# Nanobody substitutions against a Rhizobium YetF domain-containing protein

The target is a YetF domain-containing protein from an unclassified Rhizobium.

Target sequence, possibly a single domain of the protein: MFGIDIGLSYFKRWAPGAARYMDGAPTVLISDGEVDFRAFHRARVSLDDVLTAARQNQGLERLEQIKSAVLEADGAVSIIPVS

Starting nanobody, numbered sequentially along the chain: ELQLVESGGGLVQAGGSLTVSCAASGFAIKYLTIGWSRQAPGKERELVAAISKDGSTNYADTVKGRFTISRDNAKNTLYLQMNSLKPEDTAMYYCAANPLLGANYDLEKFKYWGQGTQVTVSG

In silico complex, binder last:
Amino acid sequence: MFGIDIGLSYFKRWAPGAARYMDGAPTVLISDGEVDFRAFHRARVSLDDVLTAARQNQGLERLEQIKSAVLEADGAVSIIPVS
Amino acid sequence: ELQLVESGGGLVQAGGSLTVSCAASGFAIKYLTIGWSRQAPGKERELVAAISKDGSTNYADTVKGRFTISRDNAKNTLYLQMNSLKPEDTAMYYCAANPLLGANYDLEKFKYWGQGTQVTVSG
Repeated sequence: MFGIDIGLSYFKRWAPGAARYMDGAPTVLISDGEVDFRAFHRARVSLDDVLTAARQNQGLERLEQIKSAVLEADGAVSIIPVS
Repeated sequence: ELQLVESGGGLVQAGGSLTVSCAASGFAIKYLTIGWSRQAPGKERELVAAISKDGSTNYADTVKGRFTISRDNAKNTLYLQMNSLKPEDTAMYYCAANPLLGANYDLEKFKYWGQGTQVTVSG
């Protein structure tokens, strides 16, 4: 299953008991370069966590390079960089 | 949700000094462009001072050399030190944050605002 492989590779970066990939809905944390403060609060995710994912998955070092960030149901953070 | 609460406003004589503070909660301001806007009676709002994630600052020409913006990331608090105050500095001062990543000082992009604190400078 495609989602299982991606989710498991990121899972260890979120606290023990992070949601299994099948239990939650994706949460949009950053859209079109804008931070959704309420989404970060509800997801209990810090912007440092998003930067870590951006560095690991896309080689991005700066927040300004992020267009979108989504916390996936399995606890992984998907990053779409600015073009 | 990001909340911004201003304090420290008051009445001060021309030539005096005053510090206003903005306590932020719900998100760390160290990642944001955040600043101070003011609106005097009968005038449009204007960006007074702003600071970006990397510490770069932007000041309105009318306050350069007199006002200093700073922040304390550990306290999640933004400050504006106002020196050499003039009657024309009289306004409601608002803390405002720009949700866009990266430095952007366009006032219309500051979408999150506090309720304001009044600064009145008497001549």

Every structure and effect described here is computed rather than measured.

Variant 1. The binder substitutions L101Q and Y112R, both in CDR3, are predicted to diminish binding. In the starting design, Leu101 lies against target Ile30, Val35 and Leu63 and makes a backbone hydrogen bond with target Gly33, while Tyr112 rests on target Phe37. The variant cannot be placed on the target reliably, so its contacts are unknown. Polar side chains plausibly suit these nonpolar surfaces poorly, though either substitution could be responsible. The starting design remains the running best.

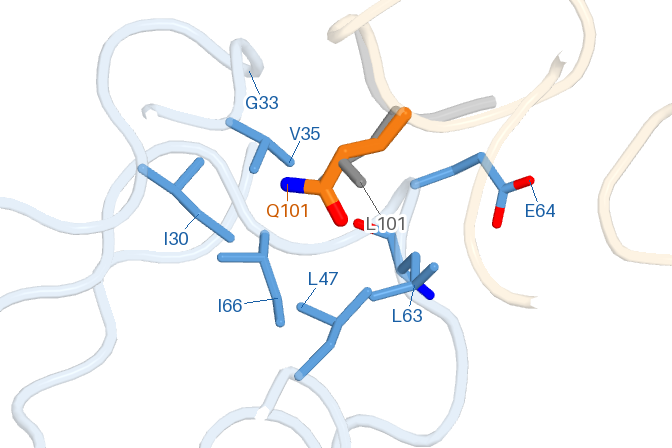
L101Q is shown near target Ile30, Gly33, Val35 and Leu63, with the old side chain in gray, the new one in orange and target residues in blue. The close-ups each come from a single predicted structure, whose polar contacts are dashed; only those that persist from model to model count as bonds in the text.

Variant 2. With F27K in CDR1 and K111N in CDR3, the nanobody is predicted to bind far worse. Binder Phe27 sits in a hydrophobic patch formed by target Val35, Phe37, Phe40 and Leu47, and binder Lys111 forms a salt bridge with target Glu34. No dependable binding arrangement emerges for the variant. A lysine would probably be costly to bury in that patch, and a neutral asparagine cannot keep the salt bridge, but the two effects are not separated. Neither substitution is kept.

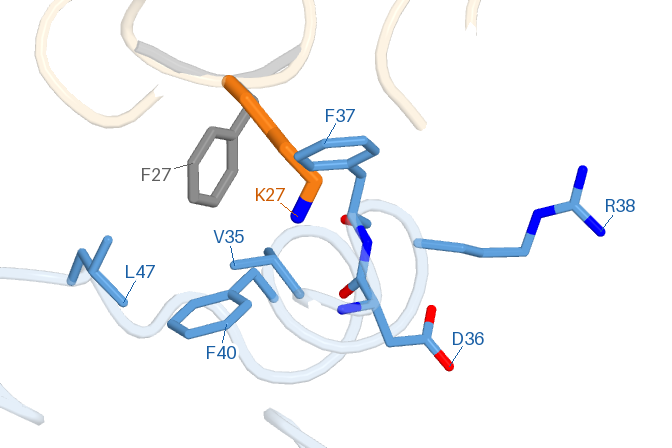
F27K is shown with the variant overlaid on the earlier design's pose, near target Val35, Phe37, Phe40 and Leu47.

Variant 3. Combining K53F in CDR2 with P99H in CDR3 is expected to hurt. Beforehand, binder Lys53 touches target Leu63, and binder Pro99 lies against target Glu34 and Phe37 while its backbone hydrogen-bonds to that of Val35. The variant's position is too uncertain to read new contacts from. One possibility is that histidine fits poorly where the two backbones come so close, although the new ring at position 53 may also contribute. The running best is unchanged.

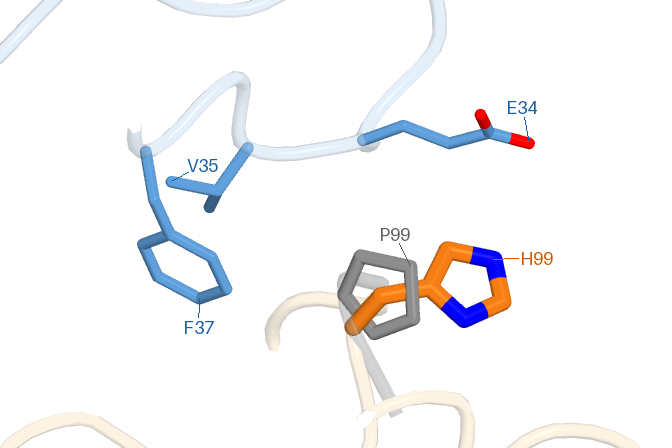
P99H is shown beside target Glu34, Val35 and Phe37.

Variant 4. L32I, in CDR1, leaves predicted binding about the same. The binder's leucine and the isoleucine that replaces it both contact target Phe37. They are equal in size and similarly nonpolar, so this contact appears to tolerate a shift in branching. Leu32 stays.

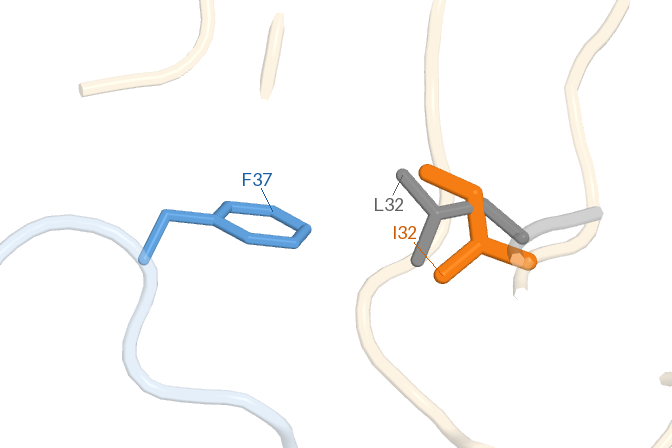
L32I is shown beside target Phe37.

Variant 5. Y31V in CDR1 together with G102N in CDR3 is computed to be roughly neutral. Binder Tyr31 touches target Leu47 and Leu63 and hydrogen-bonds to Asp48; valine keeps both leucine contacts but gives up the hydrogen bond. At binder position 102, glycine and asparagine alike only graze target Glu64. This suggests that the hydrogen bond is dispensable while the nonpolar contacts survive, unless the two substitutions offset each other. Neither is carried forward.

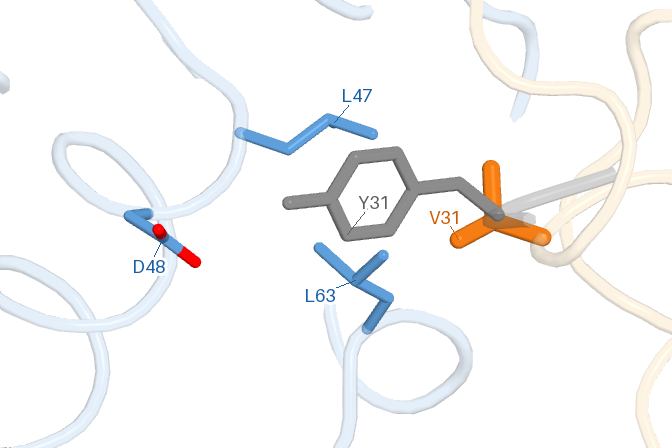
Y31V is shown with target Leu47, Asp48 and Leu63.

Variant 6. Y112F, in CDR3, is predicted to boost binding. The binder's ring rests on target Phe37 before and after, and the only chemical difference is the loss of a hydroxyl. A less polar ring may suit its aromatic neighbor in this particular design, but the contacts themselves do not explain the gain. This variant becomes the running best.

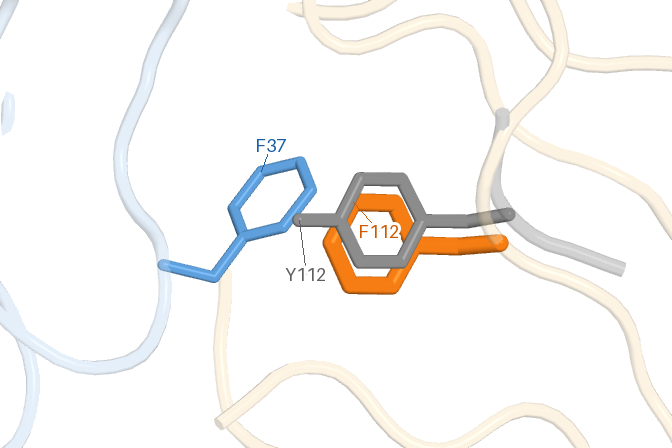
Y112F is shown beside target Phe37.

Variant 7. With the CDR3 substitutions L100H and G102R, the nanobody is predicted to bind far better. Binder Leu100 touches only target Glu34, whereas His100 lies along both Gly33 and Glu34 and hydrogen-bonds to the backbone of Asp32. Binder Arg102 makes real contact with target Glu64, which glycine hardly reaches, though no salt bridge appears. Histidine plausibly suits this polar target loop because it offers a flat surface and a hydrogen-bonding group together. The added contact at position 102 may matter too, so the credit belongs to the pair. Both join Phe112 in the running best.

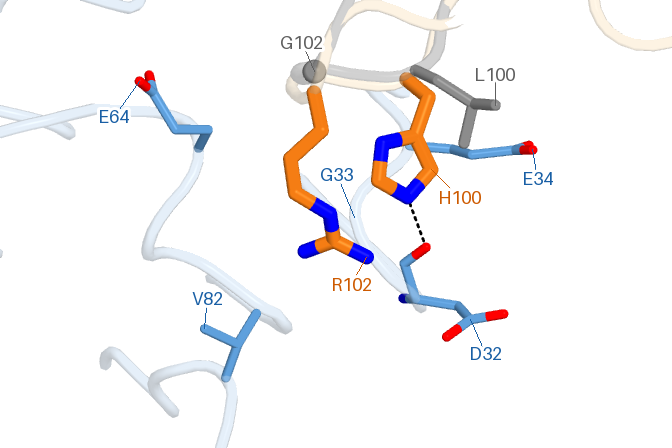
L100H and G102R are shown with target Asp32, Gly33, Glu34 and Glu64.

Variant 8. Pairing K53G in CDR2 with R102I in CDR3 is computed to be favorable. In the running best, binder Lys53 touches target Leu63 and now also forms a salt bridge with Glu64; glycine keeps no lasting contact. Binder Ile102 lies against target Glu64, as the arginine does. Elsewhere, binder Lys30 gains a salt bridge with target Asp48. Isoleucine may fit well against the nonpolar stretch of the glutamate side chain, or glycine may let the loops settle differently, but the cause is not isolated. Both substitutions enter the running best.

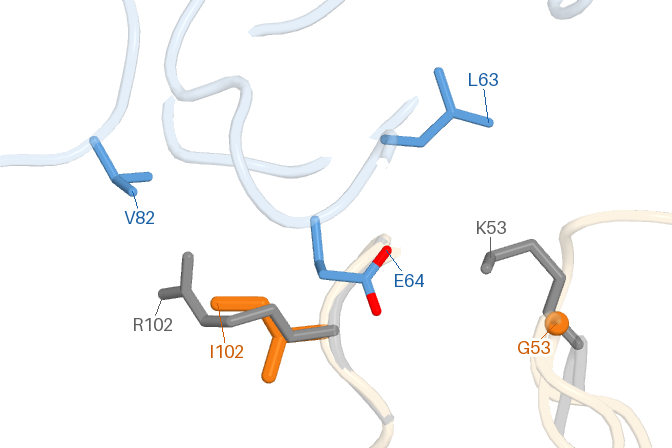
R102I and K53G are shown with target Leu63, Glu64 and Val82.

Variant 9. F112Y, which restores the original CDR3 residue, has little effect on predicted binding. Either ring contacts target Phe37. The advantage of phenylalanine in variant 6 does not recur here, so it may depend on the rest of the binder. The running best keeps Phe112.

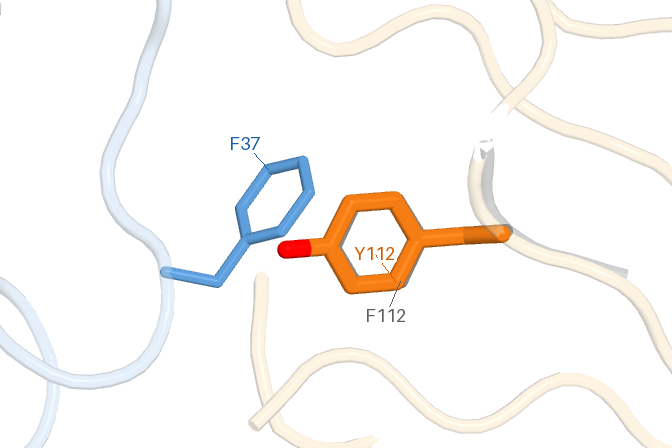
F112Y is shown beside target Phe37.

Variant 10. P99L, in CDR3, is expected to hurt. Binder Leu99 keeps the proline's backbone hydrogen bond with target Val35 and its contact with Phe37, and it also touches Glu34. However, binder Leu32 loses its contact with target Phe37. The larger side chain may disturb the fit around that ring, or the loop may miss the rigidity that proline provides. A contact gained at the substituted position need not improve the interface as a whole. Pro99 is retained.

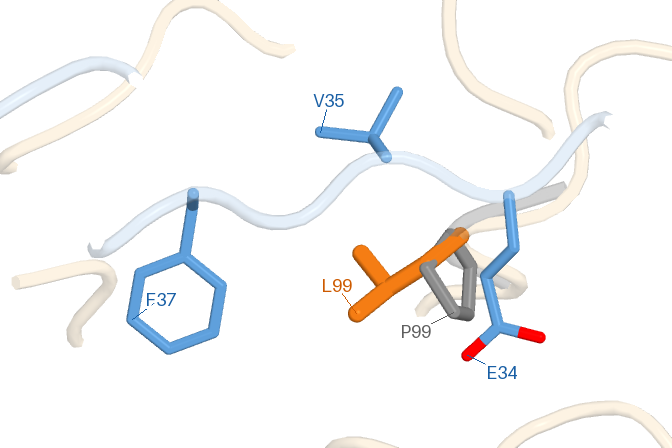
P99L is shown with target Glu34, Val35 and Phe37.

Variant 11. With K30Y in CDR1, the nanobody is predicted to bind about as well as the running best. The salt bridge from binder Lys30 to target Asp48 disappears, and the tyrosine finds no stable partner on the target. That bridge therefore seems to contribute little, which also makes it a doubtful explanation for the gain in variant 8. Lys30 stays.

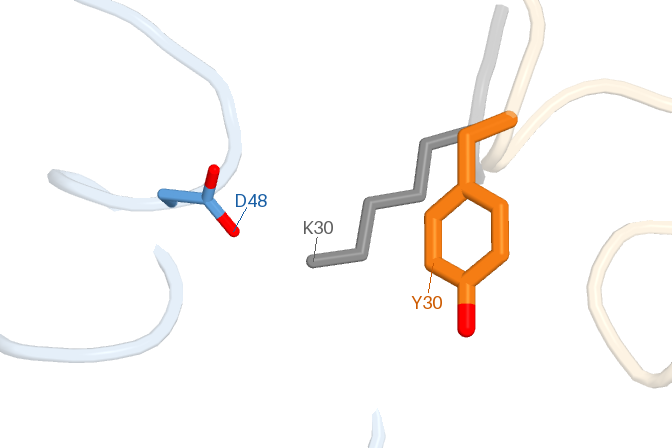
K30Y is shown with target Asp48.

Variant 12. I102L, in CDR3, is computed to make no appreciable difference. Leucine lies against target Glu64 just as isoleucine does, suggesting that the exact shape of a nonpolar side chain of this size matters little here. The running best keeps Ile102.

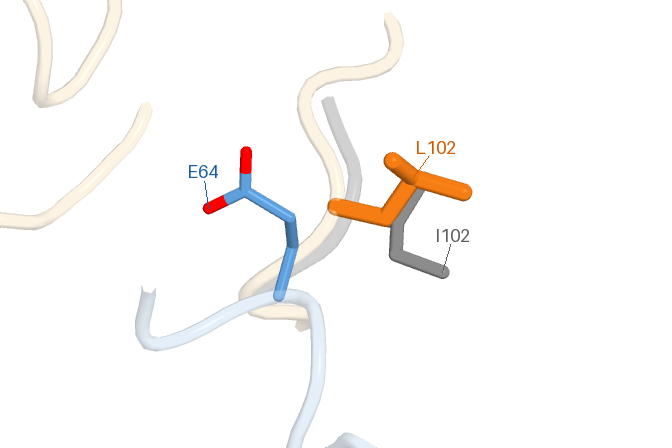
I102L is shown beside target Glu64.

Variant 13. Y31E in CDR1 and H100K in CDR3 are together predicted to diminish binding sharply. In the running best, binder Tyr31 contacts target Leu47, Asp48, Leu51 and Leu63, with a hydrogen bond to Asp48, while binder His100 engages the target loop from Asp32 to Glu34. The variant has no trustworthy placement. Glutamate would bring a negative charge among leucines and next to an aspartate, a likely mismatch that the valine in variant 5 avoids. A flexible lysine may also fail to reproduce the histidine's fit. Their shares of the loss are unknown, and both are dropped.

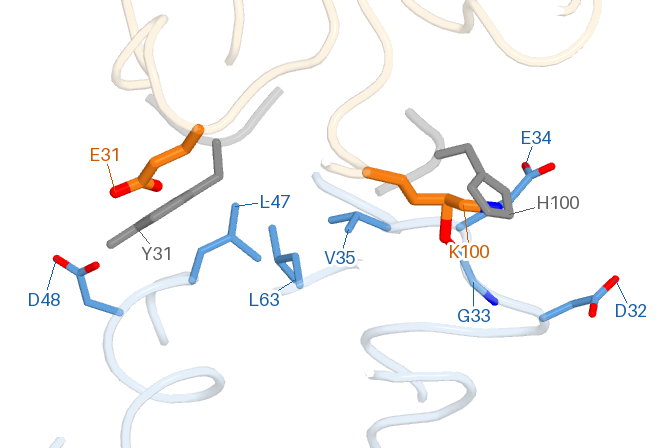
Y31E and H100K are shown with target Asp32, Gly33, Glu34, Leu47, Asp48 and Leu63.

Variant 14. I102N, in CDR3, is computed to be unfavorable. Binder Asn102 still touches target Glu64, so a change of partner does not account for the result. Since leucine substitutes well, and asparagine shows no evident advantage over glycine in variant 5, the position may prefer more hydrocarbon surface than a short amide offers. Arginine's long stem could supply some of that in variant 7. Ile102 is retained.

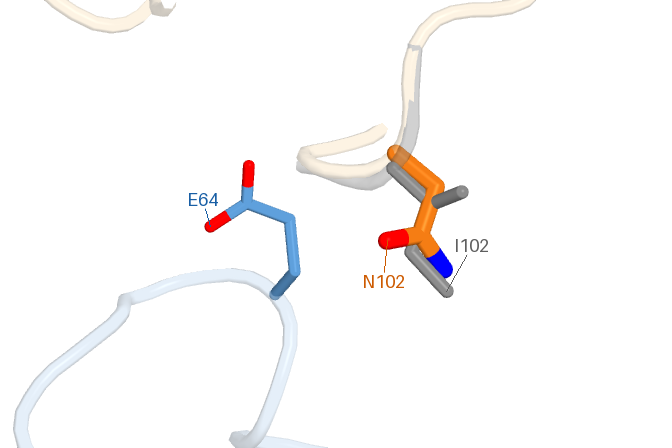
I102N is shown beside target Glu64.

Variant 15. With K30E in CDR1 and P99A in CDR3, the nanobody is predicted to bind worse. Binder Glu30 replaces the salt bridge to target Asp48 with a close approach between two negative charges. Binder Ala99 keeps the backbone hydrogen bond with target Val35 and the contact with Phe37, but binder Lys111 loses its salt bridge to target Glu34. Simply removing the Lys30 bridge is tolerated in variant 11, so charge repulsion, a looser CDR3 without proline, or both are likelier causes. The running best is unchanged.

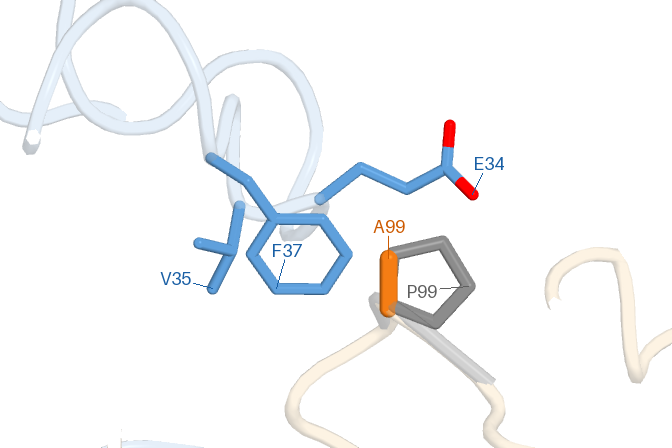
P99A is shown with target Glu34, Val35 and Phe37.

Variant 16. L32F in CDR1 combined with L101V in CDR3 is expected to hurt greatly. Binder Phe32 keeps the leucine's contact with target Phe37 and extends to Val35 and Leu47. Binder Val101 keeps the backbone hydrogen bond with target Gly33 and the contact with Leu63, but lies against Gly33 and Glu64 instead of Ile30 and Val35. Binder Pro99 gains contact with target Glu34, while target Asp48 loses its salt bridge with binder Lys30 and its close packing with binder Tyr31. Valine may be too short to fill the leucine's hydrophobic site, and phenylalanine may push CDR1 out of position; neither is tested alone. Both are discarded.

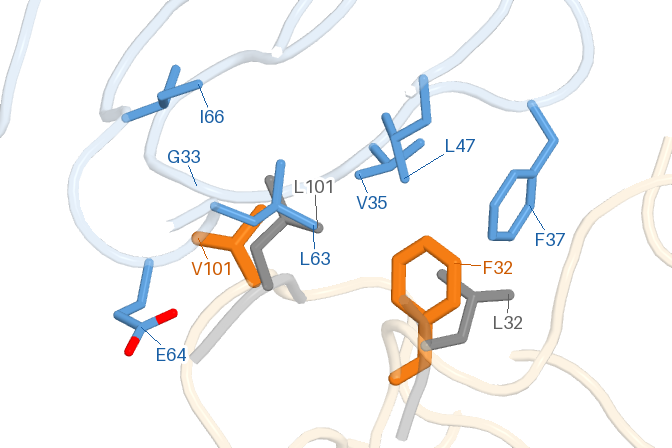
L101V and L32F are shown with target Gly33, Val35, Phe37, Leu47, Leu63 and Glu64.

The best design overall is variant 8. It differs from the starting nanobody by K53G, L100H, G102I and Y112F, and it is predicted to bind far better, with a confidently modelled interface.

Final sequence: ELQLVESGGGLVQAGGSLTVSCAASGFAIKYLTIGWSRQAPGKERELVAAISGDGSTNYADTVKGRFTISRDNAKNTLYLQMNSLKPEDTAMYYCAANPHLIANYDLEKFKFWGQGTQVTVSG

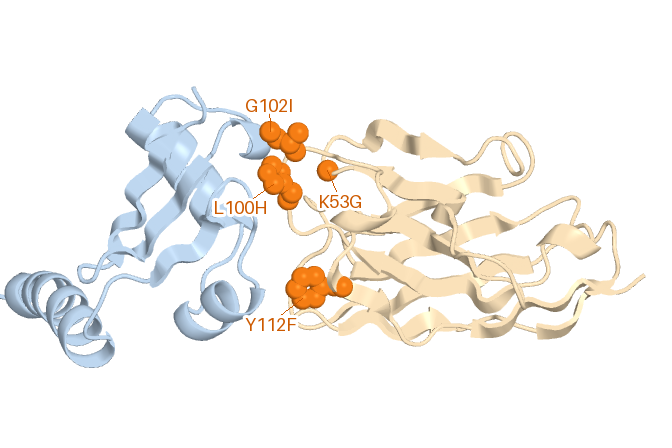
The whole final complex is shown with the target in pale blue, the binder in pale orange and the side chains that differ from the start as orange spheres.

The predictions favor a binder that covers the target's hydrophobic surface with nonpolar side chains of the appropriate size. Binder Phe27 occupies the patch made by target Val35, Phe37, Phe40 and Leu47, and binder Leu101 reaches target Ile30, Val35 and Leu63. Both look worth preserving, although each is changed only alongside another residue. Target Phe37 is also surrounded by binder Leu2, Pro99, leucine or isoleucine at position 32, and an aromatic ring at 112, where phenylalanine does at least as well as tyrosine. Binder position 31 appears to need nonpolar surface facing target Leu47 and Leu63.

Along the target loop from Asp32 to Val35, the predictions favor hydrogen bonds to the backbone, supplied by binder Pro99, His100 and Leu101. Isoleucine or leucine suits binder position 102, against target Glu64, and the best design combines this with glycine at 53. Salt bridges are less clearly needed: those from binder Lys30 and Lys53 can be given up, while the one from binder Lys111 to target Glu34 persists in the best design but is never tested alone.

The clearest binder changes to avoid are leucine in place of Pro99 and asparagine in place of Ile102, each predicted to diminish binding by itself. With less certainty, the paired substitutions argue against charged residues at binder positions 27 and 112, acidic residues at 30 or 31 near target Asp48, other replacements for Pro99, lysine at 100, a bulky ring at 32, and a shorter or polar side chain at 101.